User: The target is a bacterial high-potential iron-sulfur protein: MSSNTPDNSRRRLLKMAATGALLAPFAKFTSQAAYAGGHEKKLELDNPQAKALQYVHVATESTSPLYKDGSICGNCIQWKGGDAEWGQCVLFAGVVVANAGWCSAWAKG

The starting minibinder is: SMLEDMVEELKERANVIFDAMGLSKEKKEAAIEAAVEVLEELFEEDPDLEEDPDNQINKAIALVALAVASGGGGSPEAILEAVKKQ

This is the structural model for those sequences.
Amino acid sequence: MSSNTPDNSRRRLLKMAATGALLAPFAKFTSQAAYAGGHEKKLELDNPQAKALQYVHVATESTSPLYKDGSICGNCIQWKGGDAEWGQCVLFAGVVVANAGWCSAWAKG
Amino acid sequence: SMLEDMVEELKERANVIFDAMGLSKEKKEAAIEAAVEVLEELFEEDPDLEEDPDNQINKAIALVALAVASGGGGSPEAILEAVKKQ
């Protein structure tokens, strides 16, 4: 185990938990993402906003002329999910999108 | 001109994107105006046209979306200031 290498998501979660304790006084109403039932709902492909942005759960399944090889939500400027398989995107409040997904609003992070 | 074409395309995409974010009509209009300004700056910074125009358009929209999601102001100028602080 290397102490100088960035840890996987489990170890970062432990560090975030410690940092989160320091933020508890300001977030006594706690993290707003967690209040939505303790987990985030996955963006559905039938969602009208998802359809409008040509969202797909797997980027290589896109048929959009804007799709570029190698582009995924996980390397998009709008991605907020870190290493998670499903994470937050600025454009889709209240749900999570697939890290391996893509949409037509993709821009290099 | 190429820039004029990019601005028109930006307006079409930004309308859809900012609607998806749930912005009010007034906030959407301010955000689109700010995004046009950001695109013009990105275009000026790329005089050799090395960046893909589609990425430049989406980047301008994304930078404004990040600023607005973070509580950016209600005027185009306030939104632009928030973008610059990112």

Where do they meet?

Expert: Mostly on target loops. All structures and outcomes here are computed, not measured. From binder helix 1, Arg13 rests on target Leu66, Ile17 on Leu91 and Ala105, Ala20 on Gln49 and Leu53, and Met21 on Leu91. Asp52, in a binder loop, forms a salt bridge with target Lys68. From helix 3, Asn55 hydrogen-bonds to the target backbone at Lys108, and Asn58 at Ser104 and Trp106, while Ala62 meets target Gln78 and the binder's own Leu66 meets Val90.

User: Call the best design so far the template, and make each mutation on it. What does A20S do?

Expert: The modelled interface deteriorates sharply. Serine keeps alanine's contacts and adds hydrogen bonds to target Gln49, and binder Glu51 gains a salt bridge to Lys108, so the contacts don't explain the loss.

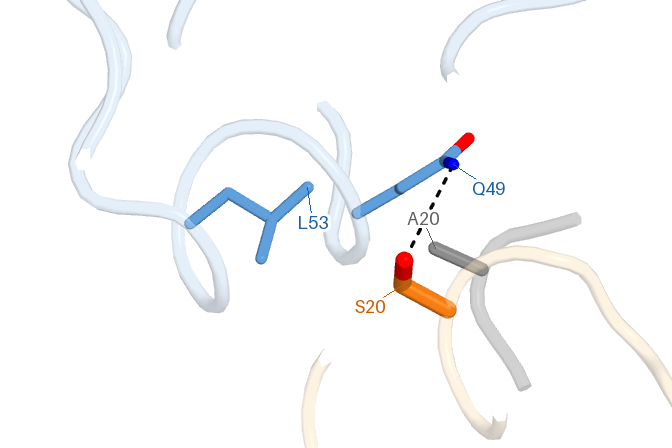
A20S with target Gln49 and Leu53, showing the old side chain in gray, the new in orange and target residues in blue. The close-ups each come from a single predicted structure, whose polar contacts are dashed; a bond that most other predictions lack is treated as absent in the text.

User: And K59F, in helix 3?

Expert: It makes the modelled interface much worse. Lysine grazes target Ala107, whereas the variant sits differently, with phenylalanine only brushing Gln78 and Leu91.

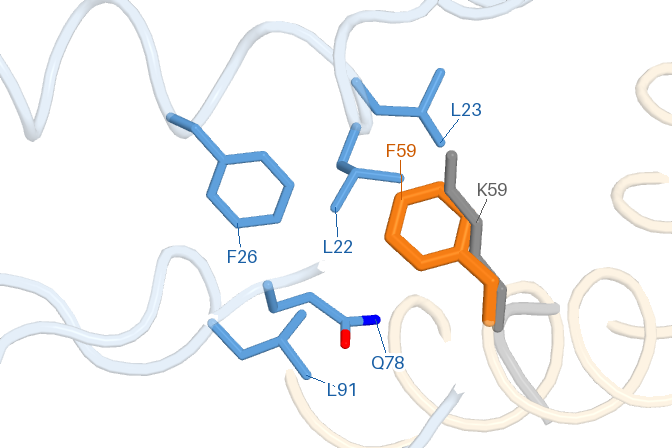
K59F near target Gln78 and Leu91, with the old binder laid onto the new pose.

User: What about D52E with N58D?

Expert: The modelled interface deteriorates badly, and the binder has no reliable placement. Aspartate lacks the amide with which Asn58 can donate a hydrogen bond to the target backbone, but this variant cannot separate the two mutations.

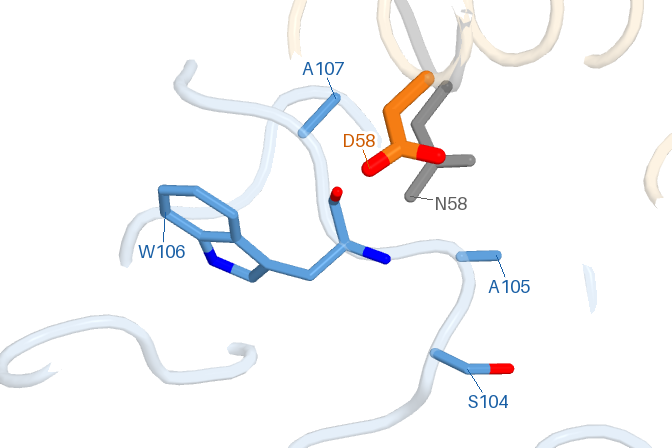
N58D overlaid on the template pose, with target Ser104 through Ala107.

User: Does R13K change anything?

Expert: Yes, the modelled interface suffers greatly. Arginine lies against target Leu66, but lysine yields no trustworthy pose, suggesting that positive charge alone is insufficient.

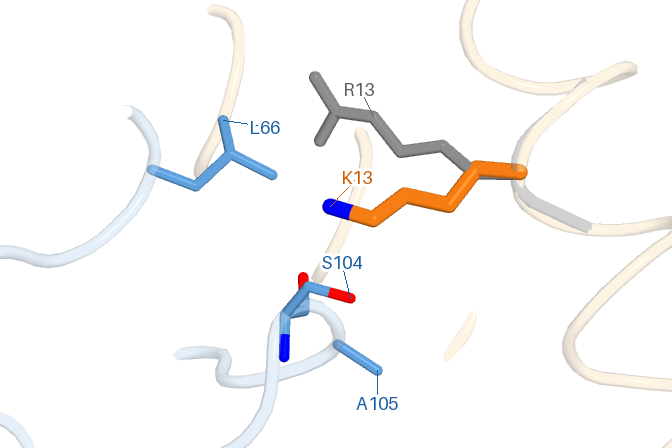
R13K overlaid on the template pose, with target Leu66, Ser104 and Ala105.

User: And R13N?

Expert: Again the modelled interface deteriorates steeply, leaving the placement uncertain. Asparagine may be too short to reach target Leu66.

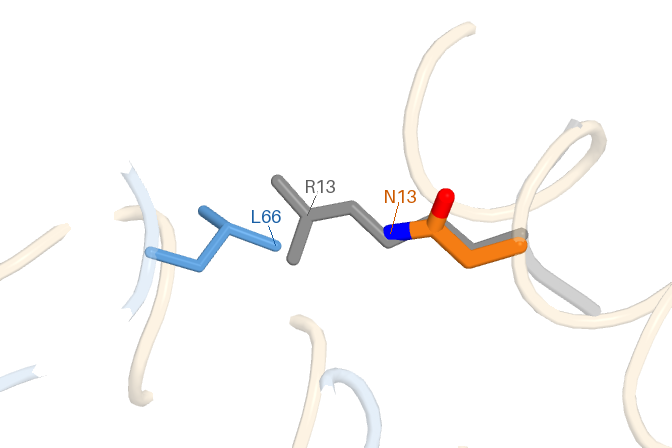
R13N overlaid on the template pose, with target Leu66.

User: How does L66I fare?

Expert: The modelled interface improves, and this variant becomes the template. Where leucine meets target Val90, isoleucine also reaches Ile77 and Gln78, so branching nearer the backbone may fit this patch better. Binder Glu51 also gains a salt bridge to target Lys108.

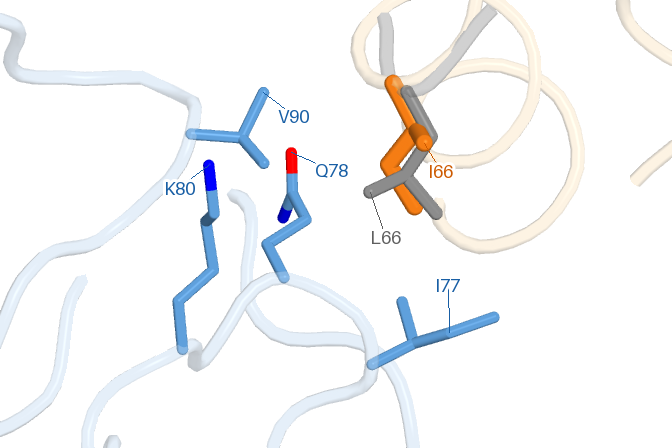
L66I with target Ile77, Gln78, Lys80 and Val90.

User: What happens with A20Q?

Expert: A large deterioration of the modelled interface follows, with no dependable pose. Glutamine may be too long or polar for alanine's spot against target Gln49 and Leu53.

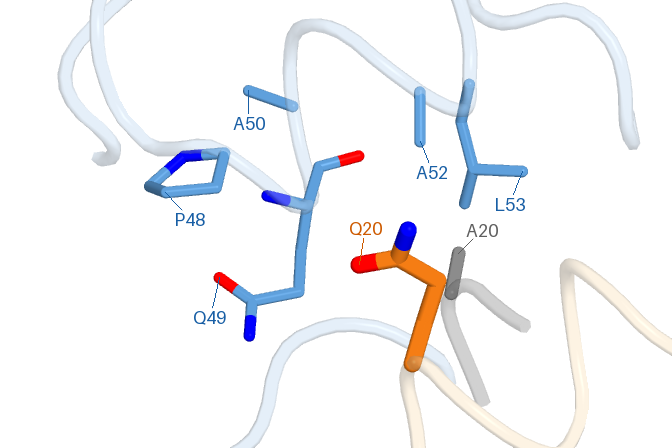
A20Q with target Gln49, Ala52 and Leu53.

User: And N55Q?

Expert: It improves the modelled interface and joins L66I in the template. The longer amide trades the hydrogen bond to target Lys108 for packing against Lys68 and Trp106. That packing may outweigh the losses, which include binder Glu51's salt bridge and binder Leu63's close contact with Ile77.

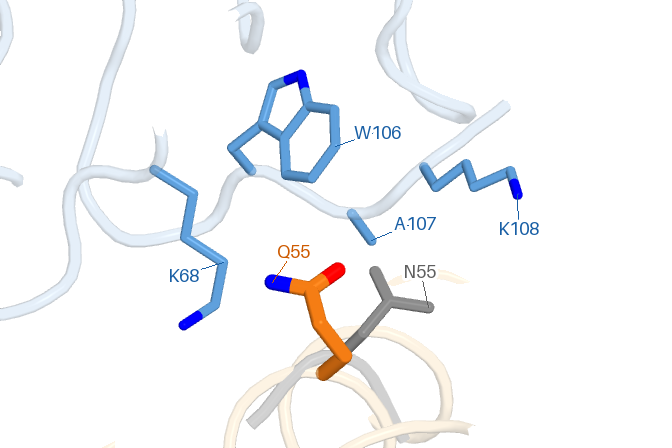
N55Q with target Lys68, Trp106, Ala107 and Lys108.

User: What does N58H do?

Expert: The modelled interface deteriorates severely, and no convincing pose emerges. A histidine ring probably cannot reproduce asparagine's hydrogen bonds to the backbone of target Ser104 and Trp106.

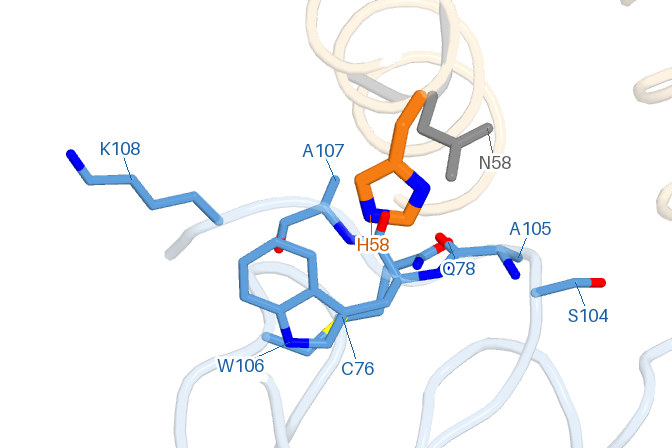
N58H overlaid on the template pose, with target Gln78 and Ser104 through Lys108.

User: How about R13M?

Expert: The modelled interface is far poorer, with no reliable placement. Methionine could in principle cover target Leu66, so arginine seems to offer more than a long, flexible chain.

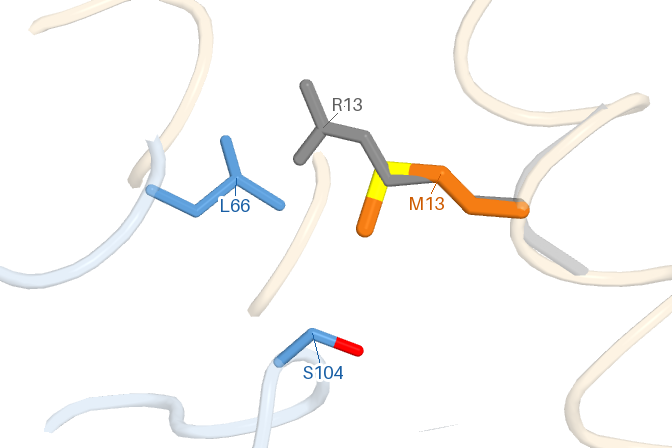
R13M overlaid on the template pose, with target Leu66 and Ser104.

User: And L63V, in helix 3?

Expert: Here the modelled interface deteriorates heavily. Both side chains only skim target Ile77, and binder Gln55 gains a hydrogen bond to the Trp106 backbone, so the contacts leave this unexplained.

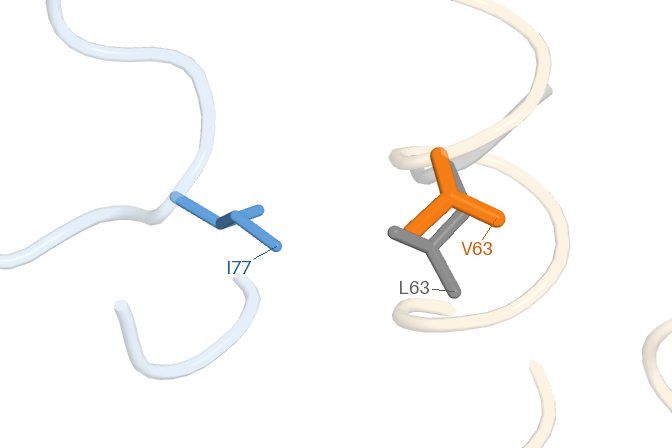
L63V with target Ile77.

User: What of I17E with D52E?

Expert: Together they greatly worsen the modelled interface, and the pose is unresolved. Putting a charge where Ile17 meets hydrophobic target Leu91 and Ala105 is plausibly costly, though either mutation could be responsible.

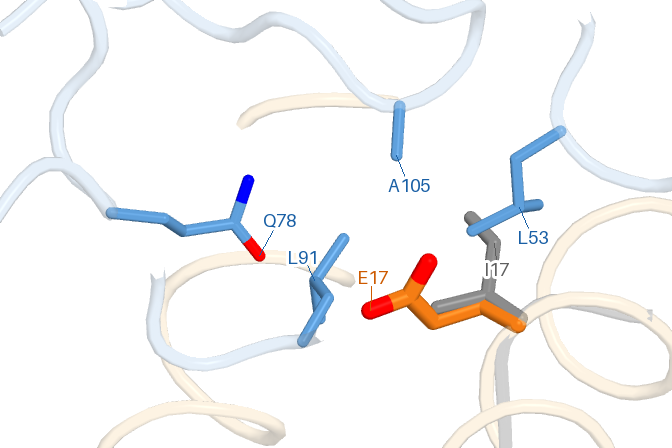
I17E overlaid on the template pose, with target Leu53, Gln78, Leu91 and Ala105.

User: And I17V?

Expert: The modelled interface deteriorates. One carbon smaller, valine keeps target Leu91 but loses Ala105, probably underfilling the patch. Contact with target Leu53 also passes from binder Ala20 to Val16.

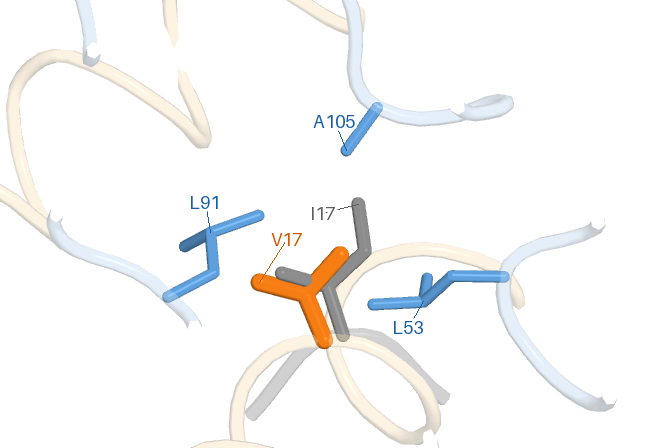
I17V with target Leu53, Leu91 and Ala105.

User: What does D52W give?

Expert: A much poorer modelled interface, without a credible pose. Bulky, neutral tryptophan cannot replace aspartate's salt bridge to target Lys68.

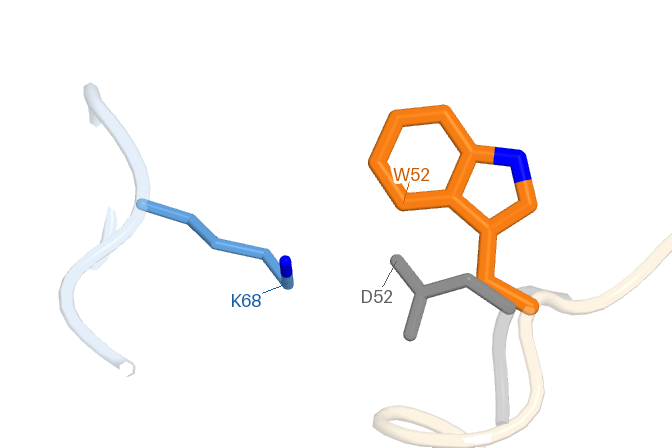
D52W overlaid on the template pose, with target Lys68.

User: How about A20V with E26K?

Expert: The modelled interface improves, and both enter the template. Val20 keeps target Gln49 and Leu53 and adds Phe92, although binder Gln55 loses Trp106. Position 26, in helix 2, has no lasting target contact before or after. Extra hydrophobic packing is a plausible cause, but neither mutation is tested alone.

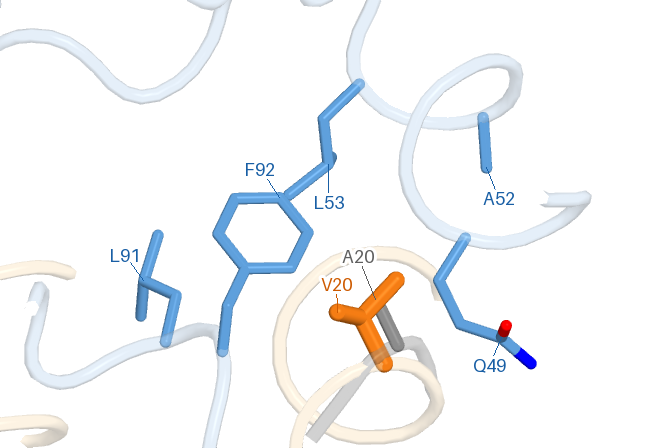
A20V with target Gln49, Leu53 and Phe92.

User: And K59I?

Expert: The modelled interface deteriorates drastically, and the binder cannot be placed with confidence. Lysine's faint contact with target Ala107 doesn't account for such sensitivity.

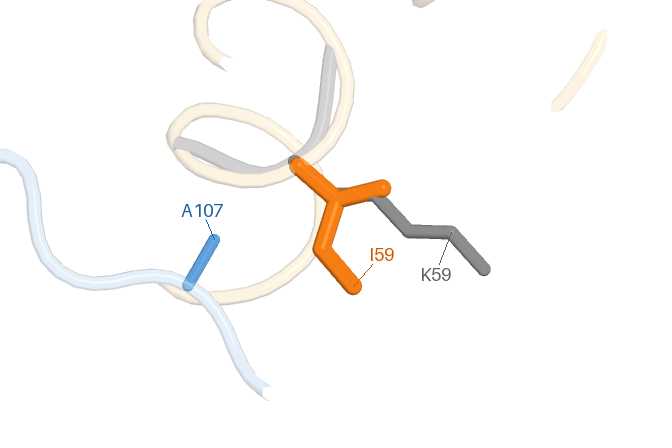
K59I overlaid on the template pose, with target Ala107.

User: What about N15S with V16I, in helix 1?

Expert: The modelled interface is essentially unchanged, so the template stays. Neither residue at 15 steadily touches the target, and isoleucine meets target Ala52 as valine does. Binder Gln55 regains Trp106 without evident benefit.

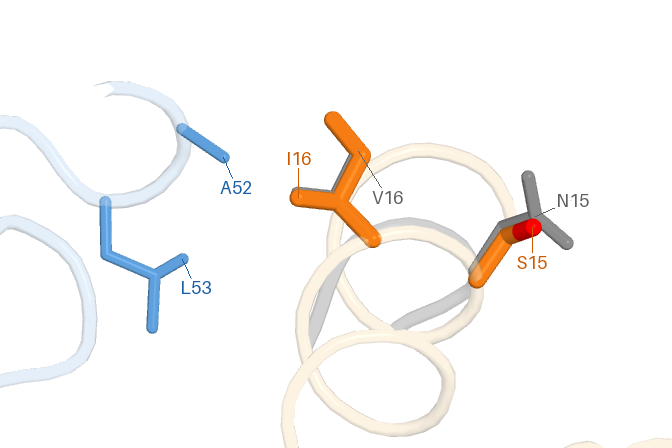
V16I and N15S with target Ala52 and Leu53.

User: And D52E by itself?

Expert: The modelled interface deteriorates sharply, with no dependable pose. Glutamate keeps the charge but adds a carbon, so the bridge to target Lys68, or the binder loop's shape, may require aspartate. This mutation could also explain both earlier pairs containing it, leaving the effects of N58D and I17E unknown.

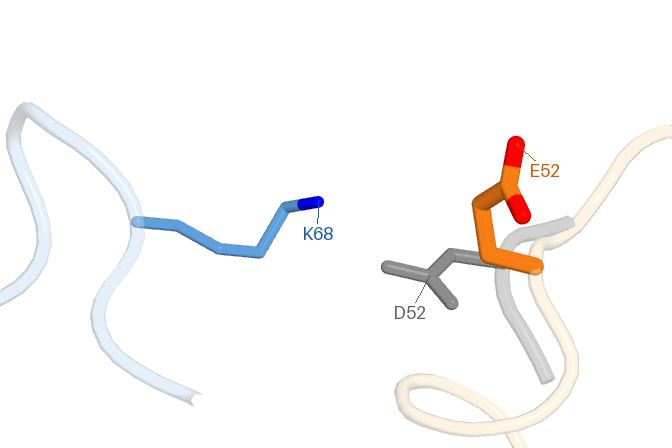
D52E overlaid on the template pose, with target Lys68.

User: Which design is best overall?

Expert: The template carrying A20V, E26K, N55Q and L66I, whose interface is confidently predicted and far better than the starting one: SMLEDMVEELKERANVIFDVMGLSKKKKEAAIEAAVEVLEELFEEDPDLEEDPDQQINKAIALVAIAVASGGGGSPEAILEAVKKQ

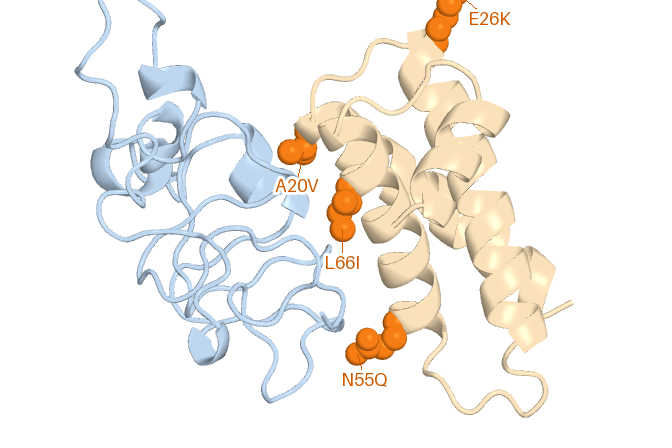
The final complex, with the target pale blue, the binder pale orange and the changed side chains as orange spheres.

User: What does this target want from a binder?

Expert: The predictions favor closely fitted hydrophobic side chains. On helix 1, Ile17 and Met21 cover target Leu91, with Ile17 also reaching Ala105, while Val20 meets Gln49, Leu53 and Phe92. On helix 3, Ile66 lies against target Ile77 and Gln78, and Ala62 shares Gln78.

Among the binder's polar residues, they favor arginine at 13 against target Leu66, aspartate at 52 and glutamine at 55 against Lys68, and asparagine at 58 bonding to the backbone of Ser104 and Trp106.

They disfavor polar residues at binder position 20, shortening Ile17 or Leu63, hydrophobic replacements for Lys59, and histidine at 58. Even swaps that preserve charge at 13 and 52 are predicted to cost a great deal.